Side-chain replacements in a minibinder against a Pcc1-like subunit

The target is a Pcc1-like subunit of the KEOPS complex from Thermoprotei. Its binding site lies across two helices, a mostly hydrophobic surface with charged residues around it.

Target sequence: MGSTEAGSHLEITLELGDEAMARATYRALVAEAVPRLRGVRAYVDLQGRALKLRVEAPDLRALRAASNSLIKLTYLALKVLESLVRGVGGSS

The 89-residue starting minibinder: EEFEFEEEFEGFEEFEEEFEEEFEEEEAEQIAIFIVRVVRSLSPLPPGRQTIRLRFGNLEIEIVVTPLPDGRVRVVVRIRLRRARRLAQ

Co-folded model of the target and the binder:
Amino acid sequence: MGSTEAGSHLEITLELGDEAMARATYRALVAEAVPRLRGVRAYVDLQGRALKLRVEAPDLRALRAASNSLIKLTYLALKVLESLVRGVGGSS
Amino acid sequence: EEFEFEEEFEGFEEFEEEFEEEFEEEEAEQIAIFIVRVVRSLSPLPPGRQTIRLRFGNLEIEIVVTPLPDGRVRVVVRIRLRRARRLAQ
């Protein structure tokens, strides 16, 4: 029997300009790599400032939905972190 | 009742516009939990209380980050789902 459980996968590498932001993004996303339903899996790895995202899914539709979700969370994390870092100069 | 957002994207800022998805309340709650995790993952945090306001799809998000004396941080996330006025009437 061929690749009955493999399905599809996607891997994305993001080169981030700040090591602290890369580290924080990684730590936030690694909890999202907890196994999801029905063969959808997400993995996050950090190599220096390179954040690697990998998604595995049983079909292309599930792959697209899961990868979009992970990418959206990554983008949100970066927006939040940028706001925090840029706000250091001001006082609340 | 439904509302629509339509935007064009260009360049790298187009990345933000691709996330114009309409979120439901359950998703907003998960996003709030994730935001707390993001804030807690940054070390060291900037000093002083910070208020961050941003838009993410149909969500209006306010984040208040308050450093505490013992080195902990209090994070309050408020999310409101936005509906386009021209459709919600």

Every structure and binding effect described here is predicted by computation, not measured.

Initially, the binder's first helix lies against target A24, A28, E32 and L76, while its third strand runs along target K72 to L84. Each variant is made from the working design, the best so far, and compared with it.

The first variant combines F to I at position 15, E to I at 21 and R to Y at 49, and comes out behind in the prediction. Position 15, on the second strand, lets go of target I71 and Y75. In the binder's loops, I21 trades a salt bridge to target K72 for packing against K72 and Y75, while Y49 makes no lasting contact. The pose shifts, and no single replacement can be blamed.

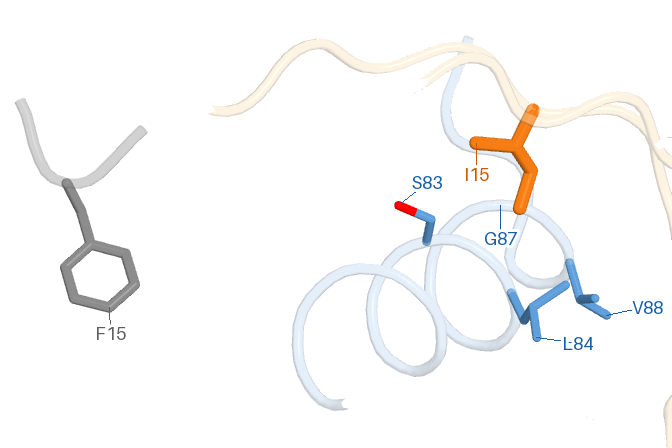
F to I at position 15, with the old binder overlaid on the new pose, the old side chain gray, the new orange, and target S83, L84, G87 and V88 blue. Each close-up shows one of several predicted models, with close polar atoms joined by dashes; the discussion ignores those that don't recur across predictions.

Replacing I with A at position 31, R with A at 37 and L with F at 42 is predicted to diminish binding sharply. Beforehand, helix residue I31 grazes target L76, R37 pairs with target E32, and loop residue L42 meets target A24, L81 and L84. The variant has no reliable pose, so the effects cannot be separated.

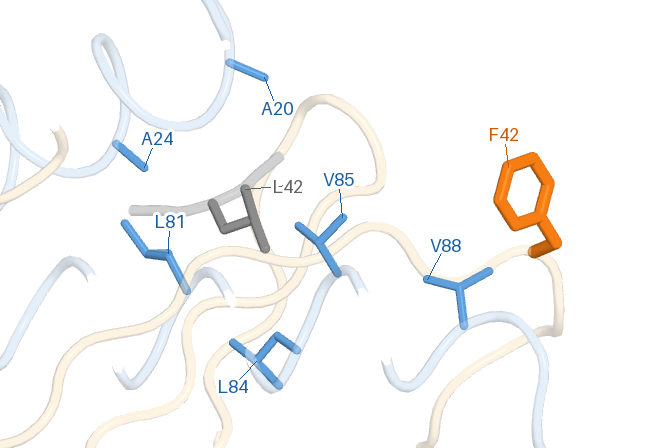
L to F at position 42, placed on the earlier pose beside target A24, L81 and L84.

With F to Q at position 34, R to S at 37 and S to A at 43, the design is far inferior by the score. Binder F34 normally reaches from its helix to target A28, L29, E32, L73, L76 and A77. Neither Q34 nor S37 holds the target, and the binder docks differently, its loop residue A43 brushing target L60 and R64.

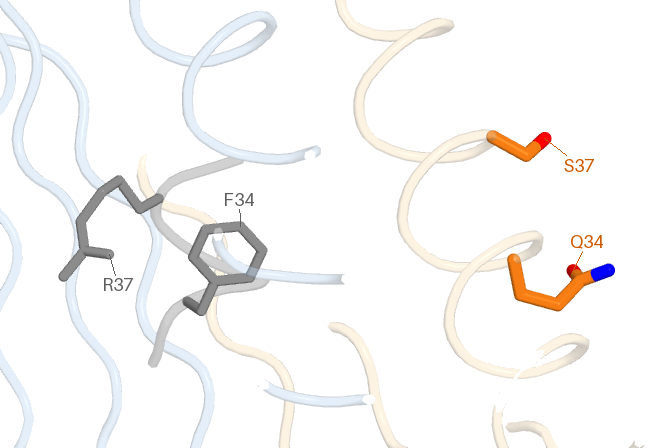
F to Q at position 34 and R to S at 37, with the old binder overlaid on the new pose.

On its own, F to R at position 34 falls far behind in the prediction. No dependable pose emerges. The ring occupies a largely nonpolar patch between the target helices, where burying a charge is probably costly.

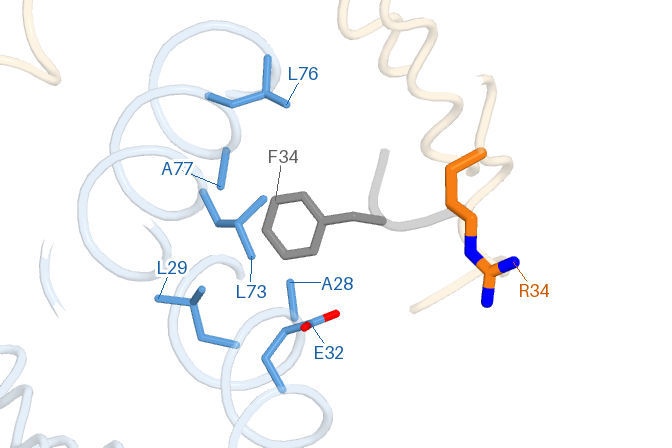
F to R at position 34, placed on the earlier pose among target A28, L29, L73 and A77.

A variant with L to A at position 42 is predicted to bind much more weakly. Its placement is uncertain, but a methyl group is presumably too short to cover target A24, L81 and L84 as leucine does.

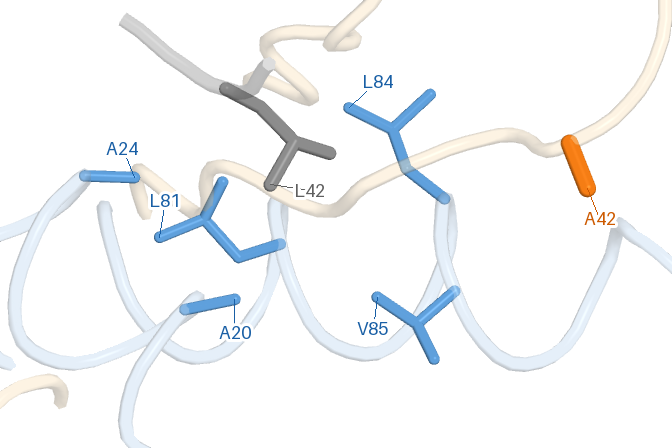
L to A at position 42, placed on the earlier pose near target A24, L81 and L84.

Changing R to H at position 37 leaves predicted binding about the same. In a shifted pose, histidine still lies against target A28 and A31, and a hydrogen bond to target E32 replaces the salt bridge. A full positive charge seems dispensable here.

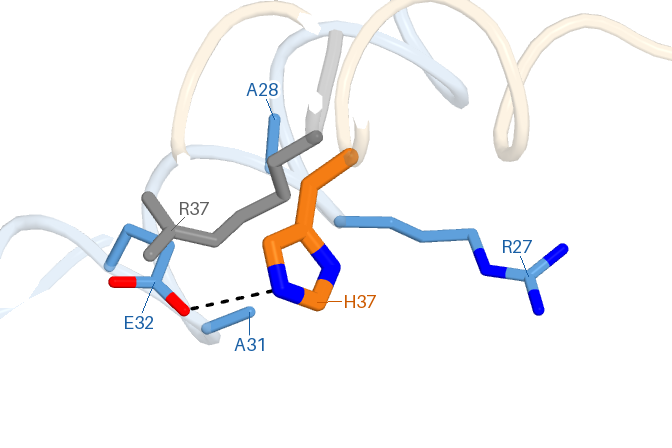
R to H at position 37, with target A28, A31 and E32.

Taken alone, L to F at position 42 is predicted to boost binding. As the pose shifts, the ring keeps target A24 and L81, leaves L84, and reaches A20, M21 and V85. The larger side chain probably fills this end of the groove between the helices more fully. F42 enters the working design, and its earlier poor showing now points to the accompanying alanines, or to the combination.

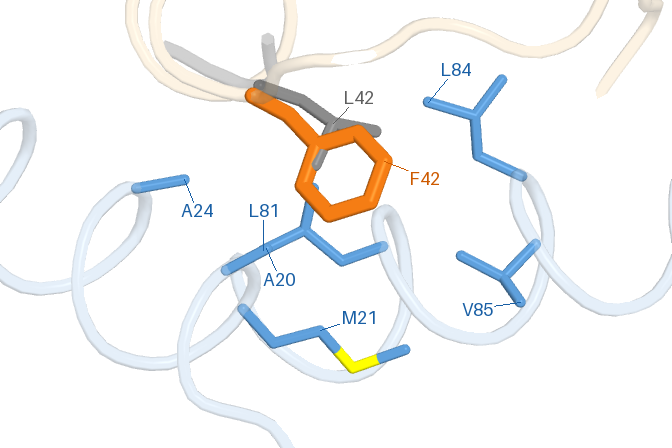
L to F at position 42, with target A20, M21, A24, L81 and V85.

Next, V to Y at position 38 proves greatly inferior by the score. The valine points from the binder's helix toward target A28, A77 and L81. Tyrosine yields no trustworthy pose, plausibly because the helices approach too closely to admit its ring.

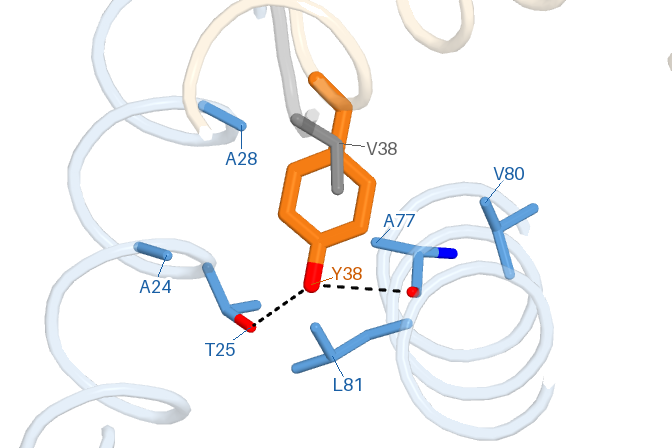
V to Y at position 38, among target A28, A77, V80 and L81.

Together, E to F at position 21, I to T at 61 and V to I at 64 come out ahead in the prediction. Binder F21 exchanges the salt bridge for packing against target I71, K72 and Y75. The pose shifts, and binder E27 now pairs with that lysine, which binder F23 and the E22 backbone also meet. T61 and I64, on the fourth strand, have no stable target contact. F21 is thus the likeliest contributor, though it is not isolated, and all three are carried forward.

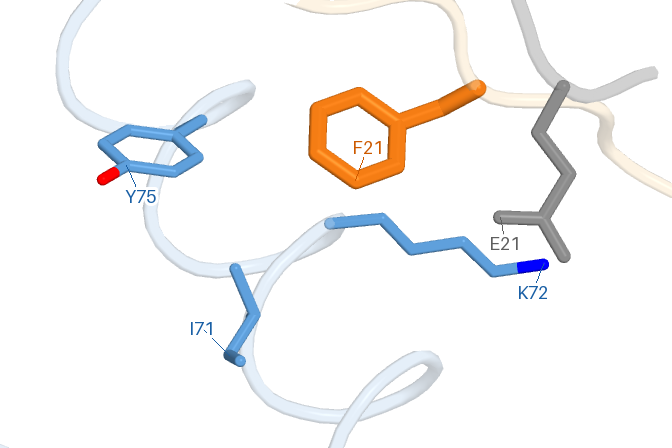
E to F at position 21, with the old binder overlaid on the new pose beside target I71, K72 and Y75.

The variant with E to D at position 6, F to Y at 9 and S to A at 41 is roughly level by the score. On the binder's helix, alanine meets target A24 and R27 as serine does. On the first strand, position 6 stays out of contact and position 9 releases target L14 and Y75, with no evident net cost. The working design stands.

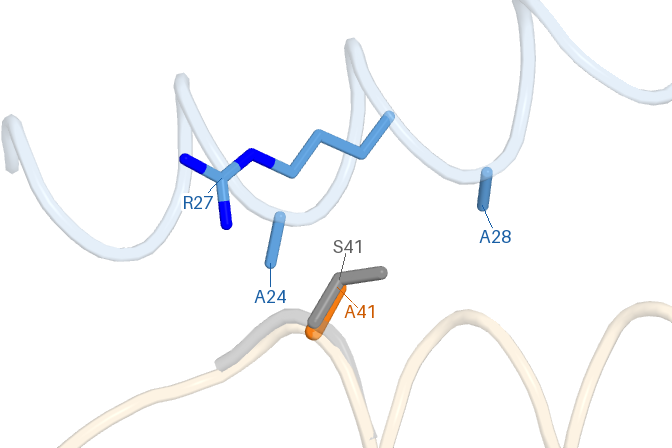
S to A at position 41, with target A24, R27 and A28.

With F to S at position 5, the binder is predicted to bind more tightly. This first-strand phenylalanine touches target I12 and makes a backbone hydrogen bond to target E11, whereas serine has no persistent contact. The contacts do not explain the gain. S5 joins the working design.

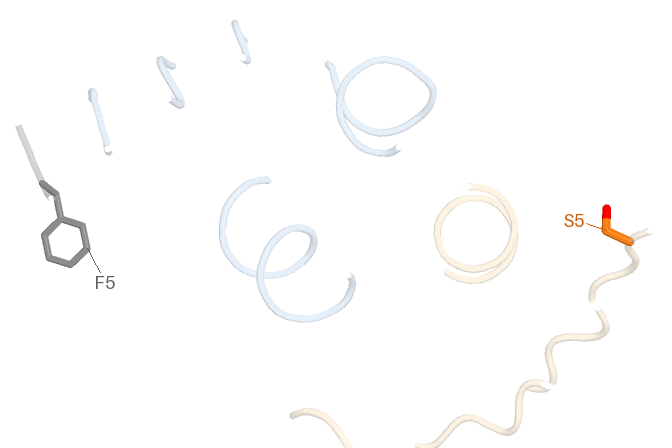
F to S at position 5, with the old binder overlaid on the new pose.

Replacing R with L at position 53 makes little difference to the prediction. Neither side chain at this third-strand position engages the target consistently, and arginine stays.

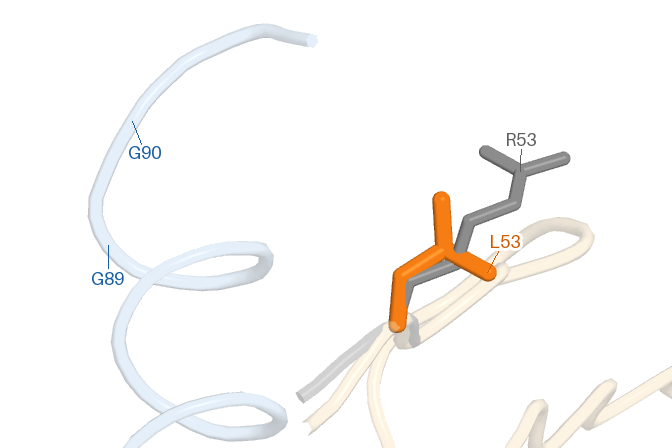
R to L at position 53, with target G89 and G90.

Next door, L to T at position 54 is predicted to diminish binding. Leucine rests on target K79 and V80, while threonine only skims them and S83. The shorter, more polar residue probably covers the valine and the lysine's hydrocarbon stem less well.

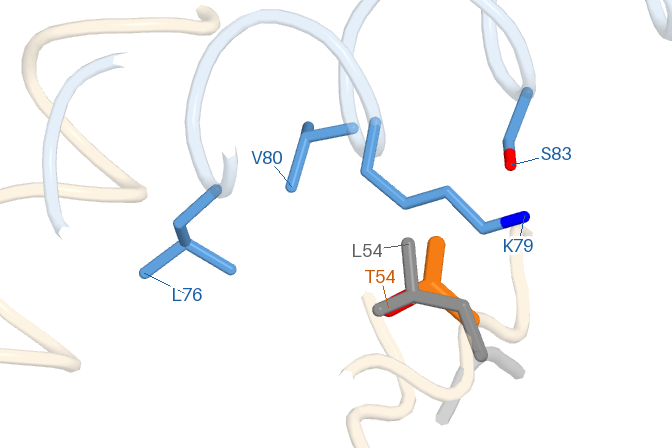
L to T at position 54, with target K79, V80 and S83.

F to V at position 21 is inferior by the score. Valine retains target K72 but loses I71 and Y75. Binder F12 picks up those residues, apparently without making up for the missing ring in the loop.

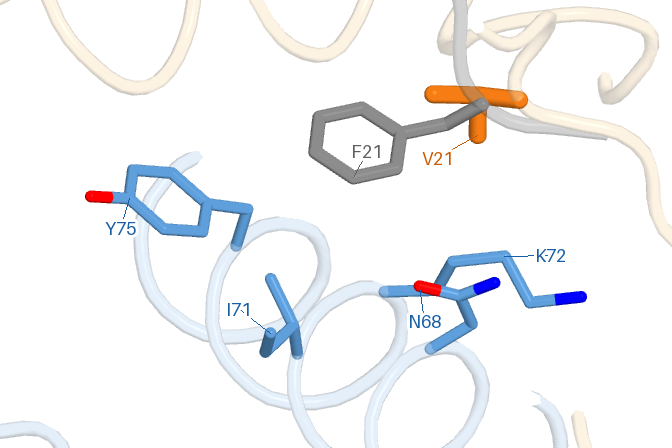
F to V at position 21, with target I71, K72 and Y75.

The variant carrying F to P at position 56 is predicted to bind more weakly. Phenylalanine spans target K72, Y75 and L76, but proline keeps only Y75, and the pose shifts. Besides offering less surface, proline lacks a backbone NH and may distort the third strand.

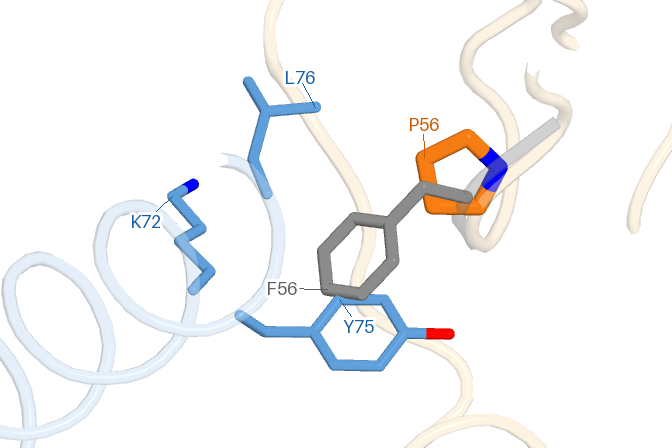
F to P at position 56, with target K72, Y75 and L76.

Combining F to W at position 21, E to D at 27 and V to A at 39 puts the design behind in the prediction. Tryptophan preserves the packing against target I71, K72 and Y75. On the binder's helix, the shorter D27 loses the salt bridge to target K72, and position 39 swaps a glancing contact with target V80 for one with L84. Either helix replacement could be responsible.

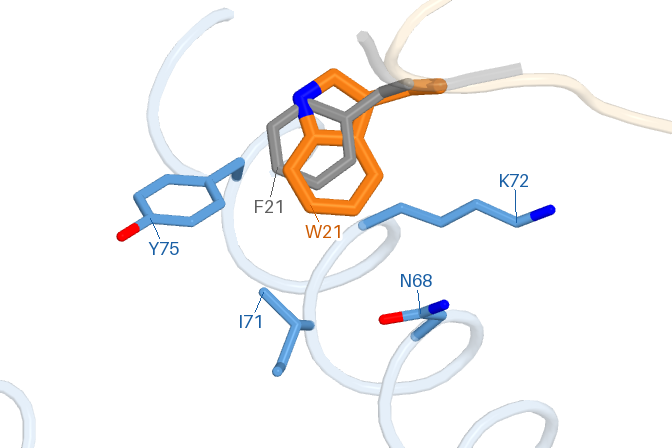
F to W at position 21, with target N68, I71, K72 and Y75.

By itself, F to W at position 21 is about even by the score. Both rings meet the same target residues, which suggests that either aromatic serves and that the preceding loss involves position 27 or 39. The working design keeps F21.

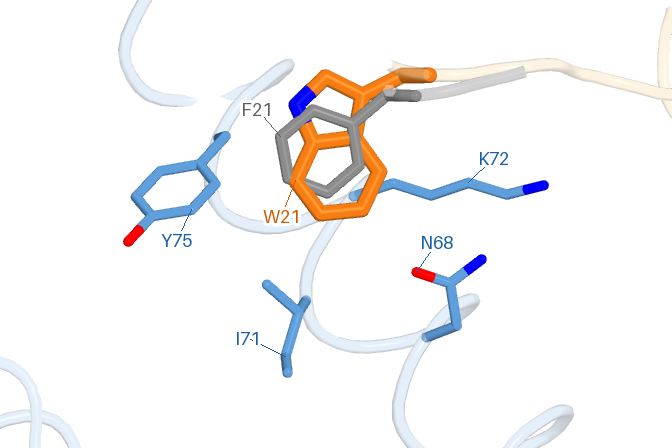
F to W at position 21, beside target I71, K72 and Y75.

A variant with S to F at position 5, V to S at 38 and F to S at 56 comes out far behind in the prediction. The restored F5 just grazes target L10. Binder S38 has only faint contact with target A24, A28, A77 and L81, and S56 with target Y75, in a shifted pose. Lost hydrophobic packing is a likely cause, although the variant also undoes the favorable change at position 5.

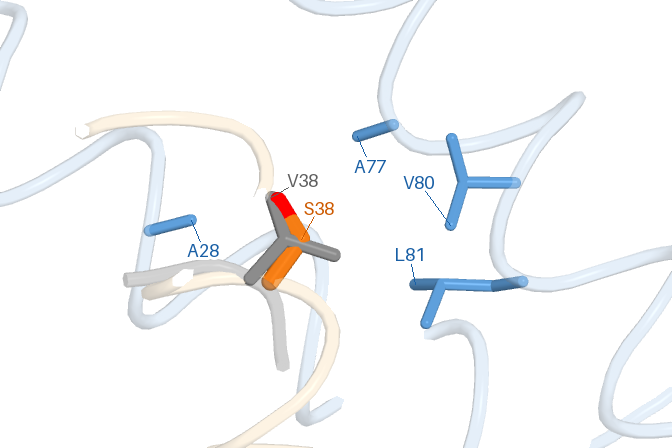
V to S at position 38, with target A28, A77, V80 and L81.

The best design overall carries F to S at position 5, E to F at 21, L to F at 42, I to T at 61 and V to I at 64. It is far superior to the start by the score, and its interface is predicted with confidence.

Final sequence: EEFESEEEFEGFEEFEEEFEFEFEEEEAEQIAIFIVRVVRSFSPLPPGRQTIRLRFGNLETEIIVTPLPDGRVRVVVRIRLRRARRLAQ

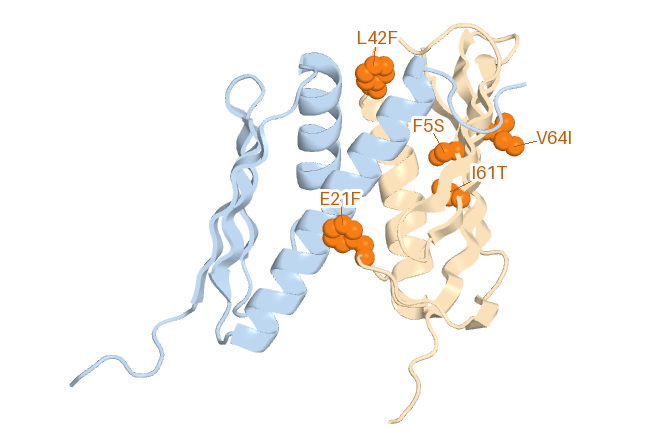
The whole final complex, with the target pale blue, the binder pale orange and side chains that differ from the start as orange spheres.

Against this target, the predictions favor a hydrophobic ridge sized to the groove between the helices: phenylalanine at binder position 34, a compact valine at 38, and phenylalanine at 42 reaching target M21 and V85. Along the target helix bearing Y75 and V80, they favor an aromatic ring at binder position 21, phenylalanine at 56 and leucine at 54. At the charged margins, target E32 accepts arginine or histidine at binder position 37, and target K72 seems suited to glutamate at 27, though that position is never tested alone. They argue against charge at binder position 34, a bulky ring at 38, proline at 56, and smaller side chains at 21, 42 or 54.